Target, a CDGSH-type iron-binding zinc finger protein from Actinomycetes: MSEQPEAAVVIKVVDNGPYQVKGPVRVVDHDNNAFDLGPGRTQLLCRCGRSARKPFCDGSHTRTGFAATDRATKPDSDDSAT

Starting binder, a 121-residue nanobody: QVQLVESGGGLVQAGGSLRLSCAASGRTTSIYLMGWFRQAPGKEREFVAVVLFSTGSTDYAHSVKGRFTISRDNAKNTVYLQMNSLKPEDTAVYYCAVEAFDENDDLQAYWGQGTQVTVSS

Co-folded model of the target and the binder:
Amino acid sequence: MSEQPEAAVVIKVVDNGPYQVKGPVRVVDHDNNAFDLGPGRTQLLCRCGRSARKPFCDGSHTRTGFAATDRATKPDSDDSAT
Amino acid sequence: QVQLVESGGGLVQAGGSLRLSCAASGRTTSIYLMGWFRQAPGKEREFVAVVLFSTGSTDYAHSVKGRFTISRDNAKNTVYLQMNSLKPEDTAVYYCAVEAFDENDDLQAYWGQGTQVTVSS
Repeated sequence: MSEQPEAAVVIKVVDNGPYQVKGPVRVVDHDNNAFDLGPGRTQLLCRCGRSARKPFCDGSHTRTGFAATDRATKPDSDDSAT
Repeated sequence: QVQLVESGGGLVQAGGSLRLSCAASGRTTSIYLMGWFRQAPGKEREFVAVVLFSTGSTDYAHSVKGRFTISRDNAKNTVYLQMNSLKPEDTAVYYCAVEAFDENDDLQAYWGQGTQVTVSS
């Protein structure tokens, strides 16, 4: 029985907030020039679309009241359509 | 995991000032941001101000720019809201909010219980 291999990089979709990237990554622009990430291993990427420092989070999700609670699994089908 | 202790609310006349404080305690994880929200009776909760703890960068609701100042003290894990030139429309319950990394290095949000600010004309 094989276990699923542990990913070197994990992207957590934070409720009402940014994408949190844990692990070693490069972030590049359209022309493949790398952003300076500093020494840390966790990065917060804009999900709300309102950051003034895109692609990075600047806390604008808090200012704008961004609401999203996405899940990889759906708890139910749409039973009201049947 | 994180406890928020708010203080500084109360009753003040229009044109007056108040200073709110909110201290985050309990856990030793790093704080990403702290901010203030408010909710007046019959209205939805609205953003007031936020500060990023690493850089000190701030942002404000348009309605409070120039009158309110948010600041932080990294050593005390505390945020302050200096509220000047208060108006009756600033009357609300003010809530402290924090986003901080937990033991698993996951970003989490925490809310205070709120403090009443009443501005009389």

The site spans the target's strand residues Lys12, Val14, Pro18, Gln20, Lys22, Thr42 and Leu44, its Cys57–Gly59 loop and its helical His61–Arg63. Initially, the binder's CDR3 lies against the strands and reaches His61 and Thr62, CDR1 and CDR2 touch the loop, and CDR2 and the framework meet the helix. Numbering is sequential along each chain, not by an antibody scheme. All structures and binding effects here are computed, not measured. Each variant is built on the incumbent, the best design so far, and compared with it.

Predicted binding change for p.Leu52Asn/p.Glu99Asp/p.Asp105Trp/p.Leu107His: a large decrease. No reliable complex emerges, so new contacts cannot be read. Binder Leu107 originally rests on target Val14, Pro18 and Leu44, and Glu99 hydrogen-bonds to target His61 and Thr62. A polar ring on that nonpolar patch and a shorter acid are both plausible liabilities.

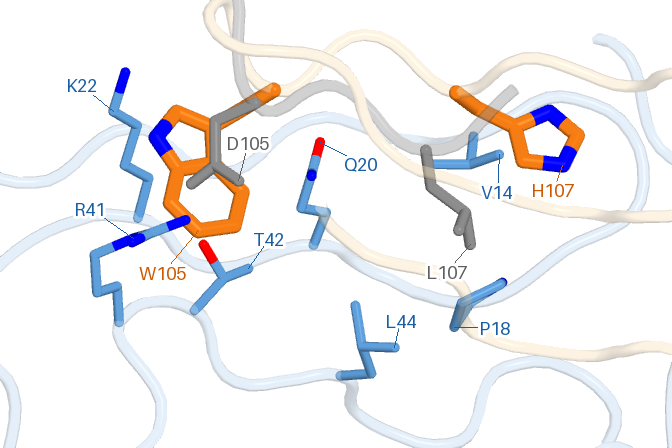
Binder mutations p.Asp105Trp/p.Leu107His near target Val14, Pro18, Gln20 and Leu44, with old side chains gray, new ones orange and target residues blue. The close-ups each come from a single predicted structure, whose polar contacts are dashed; only those that persist from model to model count as bonds in the text.

For p.Asp105Leu/p.Leu107Phe, the modelled consequence for complex formation is a loss. Both positions keep their backbone hydrogen bonds to target Gln20, and Phe107 covers the same patch as leucine. Elsewhere, binder Leu52 leaves target Asp58 and binder Asp106 stops packing against target Lys12, which may explain the cost.

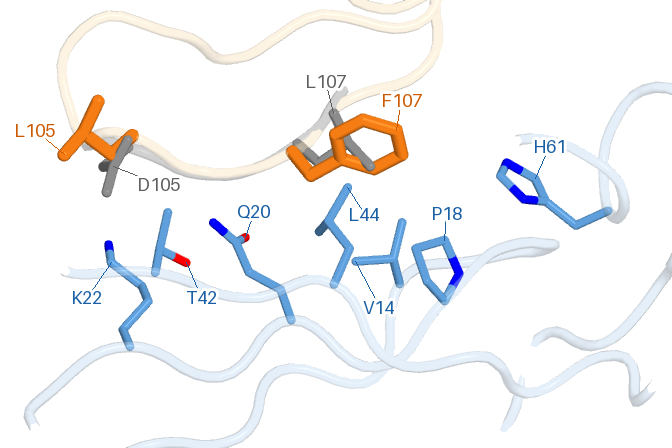
Binder mutations p.Asp105Leu/p.Leu107Phe near target Val14, Pro18, Gln20 and Leu44.

In terms of predicted binding, p.Thr28Ala/p.Leu33Gly/p.Leu107Tyr/p.Ala109Met is a long step backward. The binder finds no dependable placement. Its positions 28 and 109 had no steady contact, and Leu33 only grazed the target. Glycine may loosen CDR1, and tyrosine brings a hydroxyl to the nonpolar patch, but neither effect is isolated.

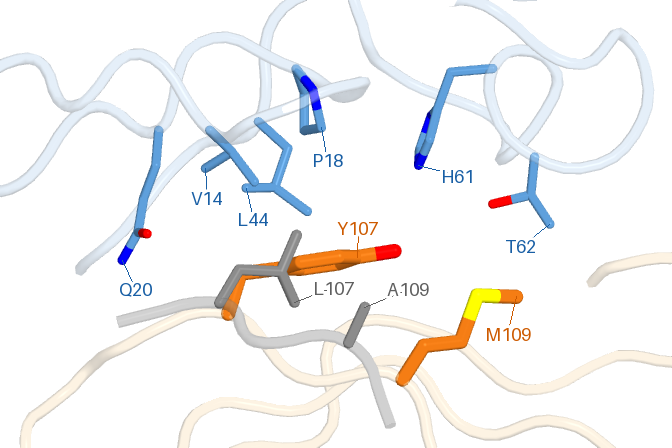
Binder mutations p.Leu107Tyr/p.Ala109Met near target Val14, Pro18, Leu44 and His61.

Introduced into this binder, p.Tyr32Gln/p.Val50Ile/p.Phe101Leu/p.Asp106Asn is a major computed setback. Again the complex is too uncertain to inspect. The variant removes two rings that lay on target Leu44, along with the charge that paired with target Lys12 and Lys22. Either loss could outweigh the small change at binder position 50.

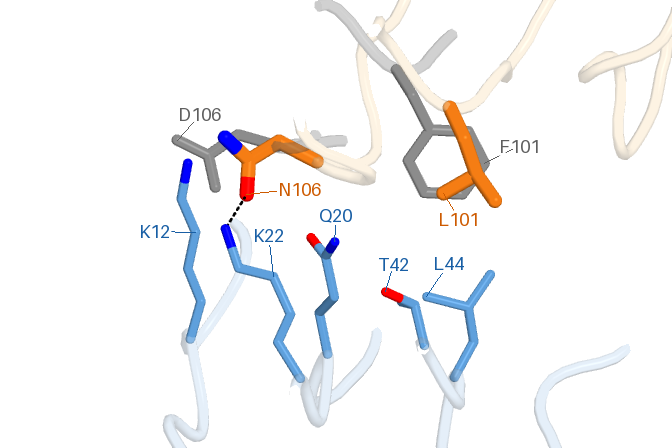
Binder mutations p.Phe101Leu/p.Asp106Asn near target Lys12, Lys22, Thr42 and Leu44.

Predicted binding change for p.Tyr32Phe/p.Asn104Asp/p.Asp105Ser/p.Asp106Thr: a decrease. Binder Thr106 hydrogen-bonds to target Lys12 but forms neither salt bridge, a likely cost. Phe32 keeps its packing while losing the hydrogen bond to the target Cys57 backbone. Ser105 preserves the bond to target Gln20, but position 104 loses its bond to target Lys22, and binder Phe47 leaves target Thr62.

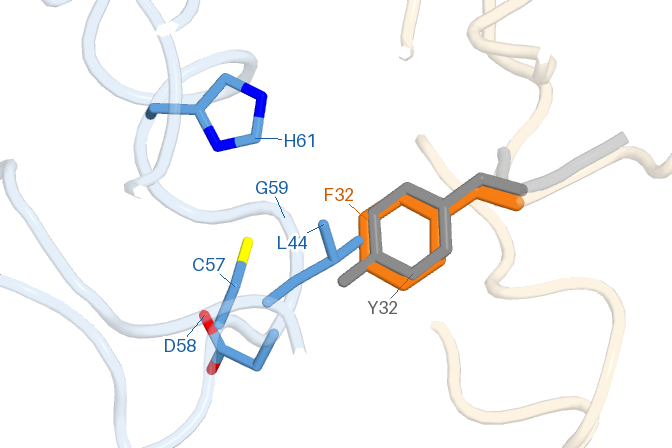
Binder mutation p.Tyr32Phe near target Leu44, Cys57, Asp58 and Gly59.

For p.Thr28Ile/p.Tyr32Phe/p.Asp59Phe/p.Leu107Phe, the modelled consequence is a gain. Binder Phe107 adds packing on target Gln20 and a backbone hydrogen bond to target Lys12. Phe32 extends to target Asp58, Phe59 trades a salt bridge for packing on target Arg63, and Leu33 settles on target Thr62; Ile28 has no steady contact.

Broader packing seems to outweigh the lost polar contacts, which include bonds from binder Glu99 to target Thr62 and binder Asn104 to target Lys22. Phe32 and Phe107 each appeared in a losing variant, so the credit belongs to the combination. All four mutations carry forward.

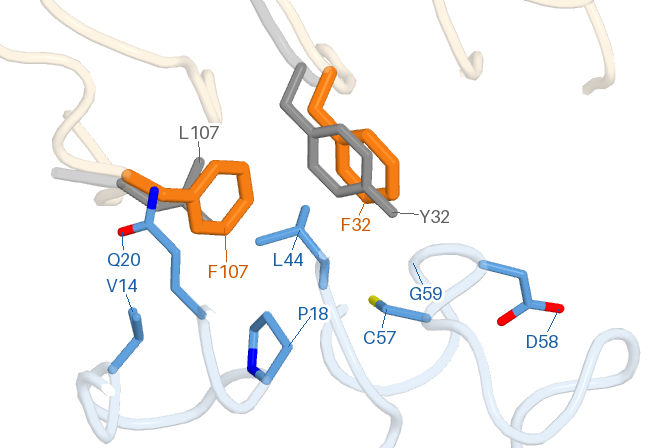
Binder mutations p.Tyr32Phe/p.Leu107Phe near target Val14, Pro18, Gln20, Leu44 and Cys57.

In terms of predicted binding, p.Phe32Leu/p.Leu33Tyr/p.Glu99Tyr/p.Phe107Val falls far behind the incumbent. The binder shifts. Its Leu32 retains only target Leu44, its Val107 loses target Pro18 and Lys12, and its Asp106 loses the Lys12 salt bridge. The new tyrosines reach target Gly59, Pro18 and His61, apparently too little to offset shrinking two aromatic side chains.

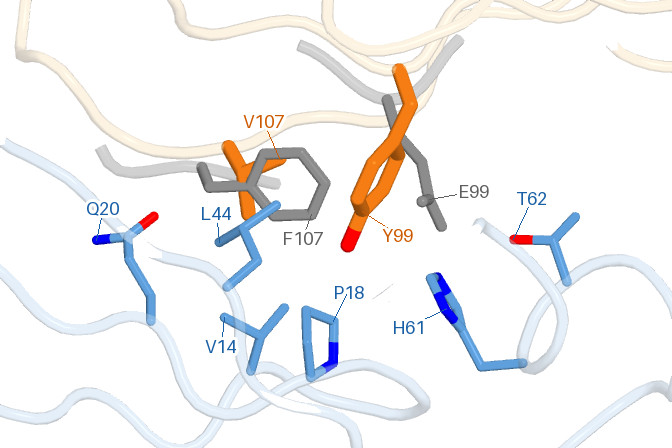
Binder mutations p.Glu99Tyr/p.Phe107Val near target Val14, Pro18, Leu44 and His61.

Introduced into the incumbent, p.Leu33Tyr/p.Asp105Ser is a severe modelled setback. Binder Tyr33 gains packing and a hydrogen bond at target Gly59, and Ser105 still bonds to target Gln20. However, target Lys12 loses both its salt bridge to binder Asp106 and its bond to the Phe107 backbone. The bulky tyrosine may win local contacts while unseating CDR3.

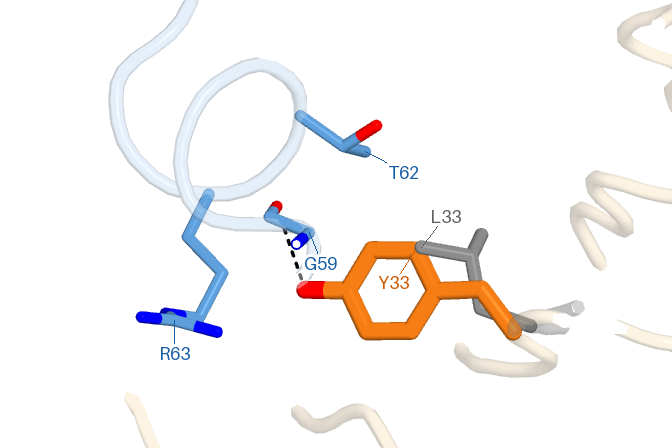
Binder mutation p.Leu33Tyr near target Gly59, Thr62 and Arg63.

Predicted binding change for p.Asn104Glu/p.Asp105Leu: an increase. The contacts do not explain it. Binder position 104 has no steady partner before or after, and position 105 bonds to target Gln20 through its backbone, as aspartate did. Leu105 also appeared in a losing variant, so context may matter. Both mutations join the incumbent.

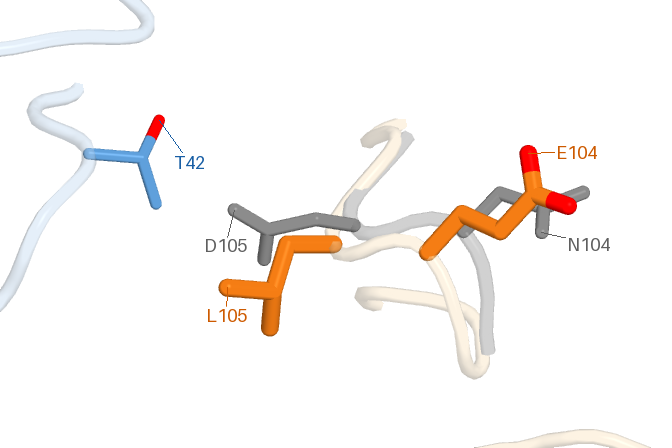
Binder mutations p.Asn104Glu/p.Asp105Leu near target Thr42.

For p.Leu33Gln/p.Phe53Trp/p.Phe101Tyr/p.Glu103Tyr, the computed consequence is a gain. Where leucine only packed on target Thr62, binder Gln33 hydrogen-bonds to it and to the target Gly59 backbone, and packs on Gly59. A slender, flexible amide seems suited to this polar spot, though it is not tested alone. Tyr101 keeps phenylalanine's contacts with target Thr42 and Leu44, while Trp53 and Tyr103 make no steady ones. All four carry forward.

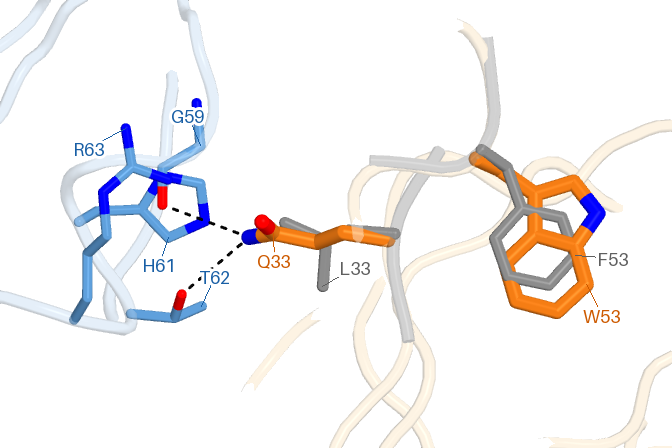
Binder mutations p.Leu33Gln/p.Phe53Trp near target Gly59, His61, Thr62 and Arg63.

In terms of predicted binding, p.Phe32Tyr/p.Thr55Asp/p.Phe59Asp/p.Tyr101Phe is a step backward. Binder Tyr32 hydrogen-bonds to the backbone of target Cys57 and Gly59 but gives up packing on Asp58 and Gly59. Binder Asp59 regains the salt bridge to target Arg63, Phe101 packs as before, and Asp55 has no steady partner. The added polar bonds may not repay the cost of stripping water from these groups.

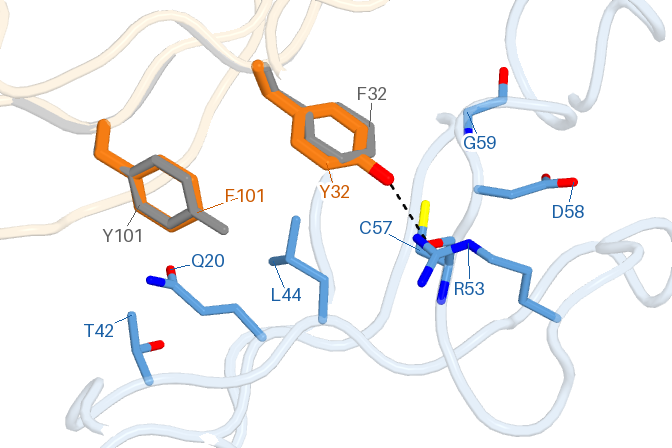
Binder mutations p.Phe32Tyr/p.Tyr101Phe near target Thr42, Leu44, Cys57 and Gly59.

Introduced into the incumbent, p.Asp106Leu/p.Gln108Leu is a major predicted setback. Binder Leu106 cannot form salt bridges with target Lys12 and Lys22, and Phe107 loses its backbone bond to Lys12. Position 108 is peripheral with either residue, which points to the missing charge. A new bond from the binder Glu104 backbone to target Lys22 does not compensate.

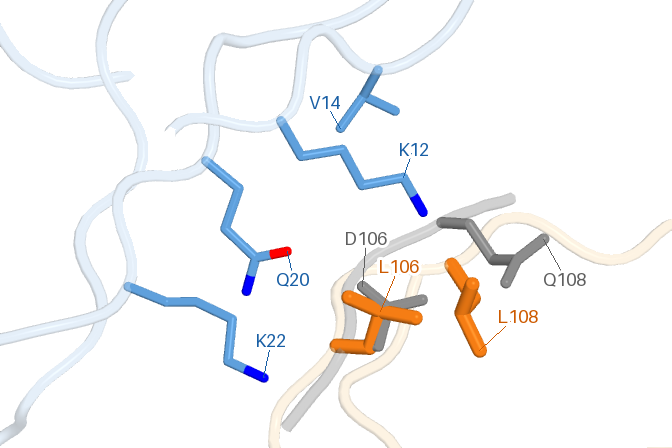
Binder mutations p.Asp106Leu/p.Gln108Leu near target Lys12, Val14, Gln20 and Lys22.

Predicted binding change for p.Leu105Gln/p.Asp106Leu: a large decrease. Binder Gln105 maintains the backbone bond to target Gln20, while Leu106 merely brushes the two target lysines. The same outcome with a different accompanying mutation strengthens the inference that the acid at 106 matters.

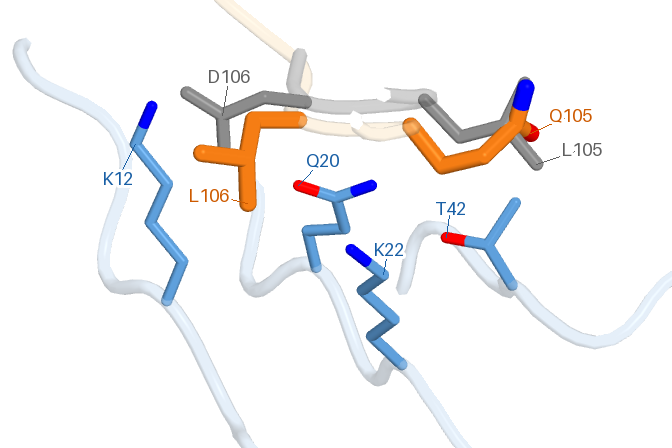
Binder mutations p.Leu105Gln/p.Asp106Leu near target Lys12, Gln20 and Lys22.

For p.Val50Ala/p.Phe59Met/p.Glu99Asn/p.Phe107Gly, the modelled consequence is a heavy loss. No trustworthy complex forms. Glycine removes the ring that covered target Val14, Pro18, Gln20 and Leu44, while the binder residues facing target His61, Thr62 and Arg63 change too. Both parts of the interface are probably disturbed.

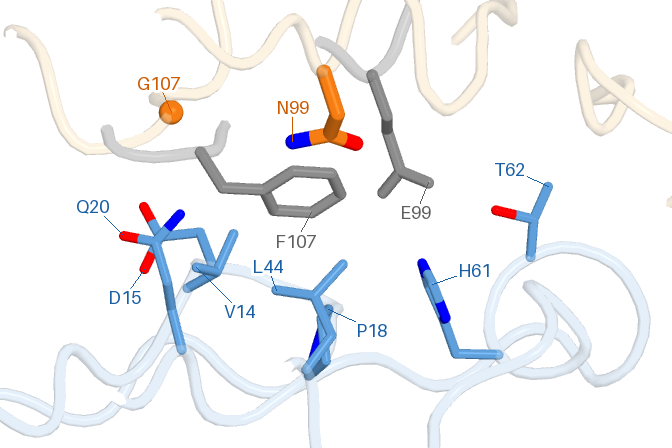
Binder mutations p.Glu99Asn/p.Phe107Gly near target Val14, Pro18, Leu44 and His61.

In terms of predicted binding, p.Gln33Leu/p.Phe59Asp/p.Glu99Ser/p.Tyr101Phe is a large step backward. Binder Leu33 cannot make glutamine's side-chain hydrogen bonds, and Ser99, presumably too short, loses target His61. Asp106 also stops packing on target Lys12. Unchanged packing at binder position 101 and a restored salt bridge to target Arg63 do not rescue the variant.

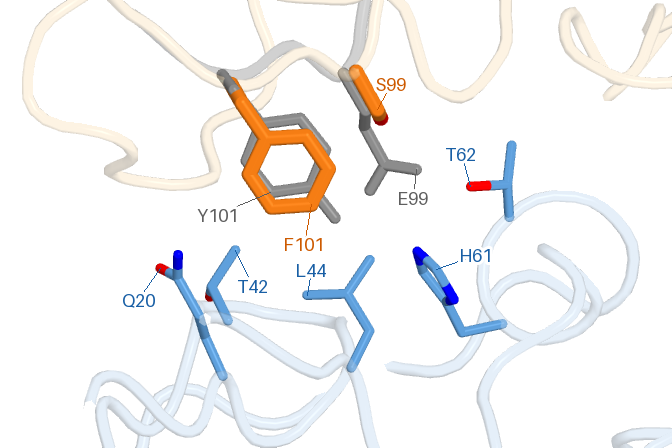
Binder mutations p.Glu99Ser/p.Tyr101Phe near target Thr42, Leu44, His61 and Thr62.

Introduced into the incumbent, p.Gln33Asn/p.Phe59Asp is a computed setback. Binder Asn33, one methylene shorter than glutamine, still bonds to target Thr62 but loses Gly59. Binder Asp59 pairs with target Arg63, and Val50 and Glu99 gain contacts with target Thr62. Either the shorter reach or the loss of the ring could be responsible.

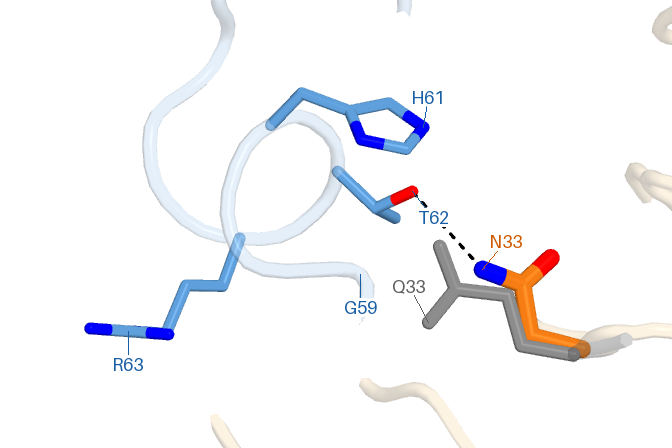
Binder mutation p.Gln33Asn near target Gly59, His61, Thr62 and Arg63.

The best design overall carries p.Thr28Ile/p.Tyr32Phe/p.Leu33Gln/p.Phe53Trp/p.Asp59Phe/p.Phe101Tyr/p.Glu103Tyr/p.Asn104Glu/p.Asp105Leu/p.Leu107Phe. It is predicted to bind far better than the start, with a confidently modelled interface.

Final sequence: QVQLVESGGGLVQAGGSLRLSCAASGRITSIFQMGWFRQAPGKEREFVAVVLWSTGSTFYAHSVKGRFTISRDNAKNTVYLQMNSLKPEDTAVYYCAVEAYDYELDFQAYWGQGTQVTVSS

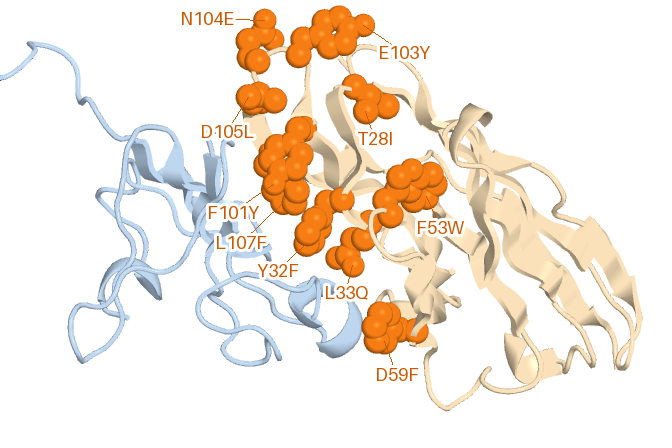
The whole final complex, with the target pale blue, the binder pale orange and side chains that differ from the start as orange spheres.

Along the target's strands, the predictions favor phenylalanine at binder position 107 to cover Val14, Pro18, Gln20 and Leu44, aspartate at 106 to pair with Lys12 and Lys22, and an aromatic ring at 101 against Thr42 and Leu44. Position 105 holds target Gln20 through its backbone, a bond that several side chains support.

Around the target's loop and helix, they favor phenylalanine at binder position 32 over Leu44 and Cys57–Gly59, glutamine at 33 bridging Gly59 and Thr62, and glutamate at 99 reaching His61. Phenylalanine at binder position 59 rests on target Arg63, beside framework Phe37 and Phe47, which pack on the helix.

The predictions disfavor neutralizing binder Asp106, replacing Glu99, putting small or polar residues at 107, placing tyrosine at 33, or restoring aspartate at 59 for the sake of its salt bridge. Every variant changes several residues, so these preferences are inferred from combinations.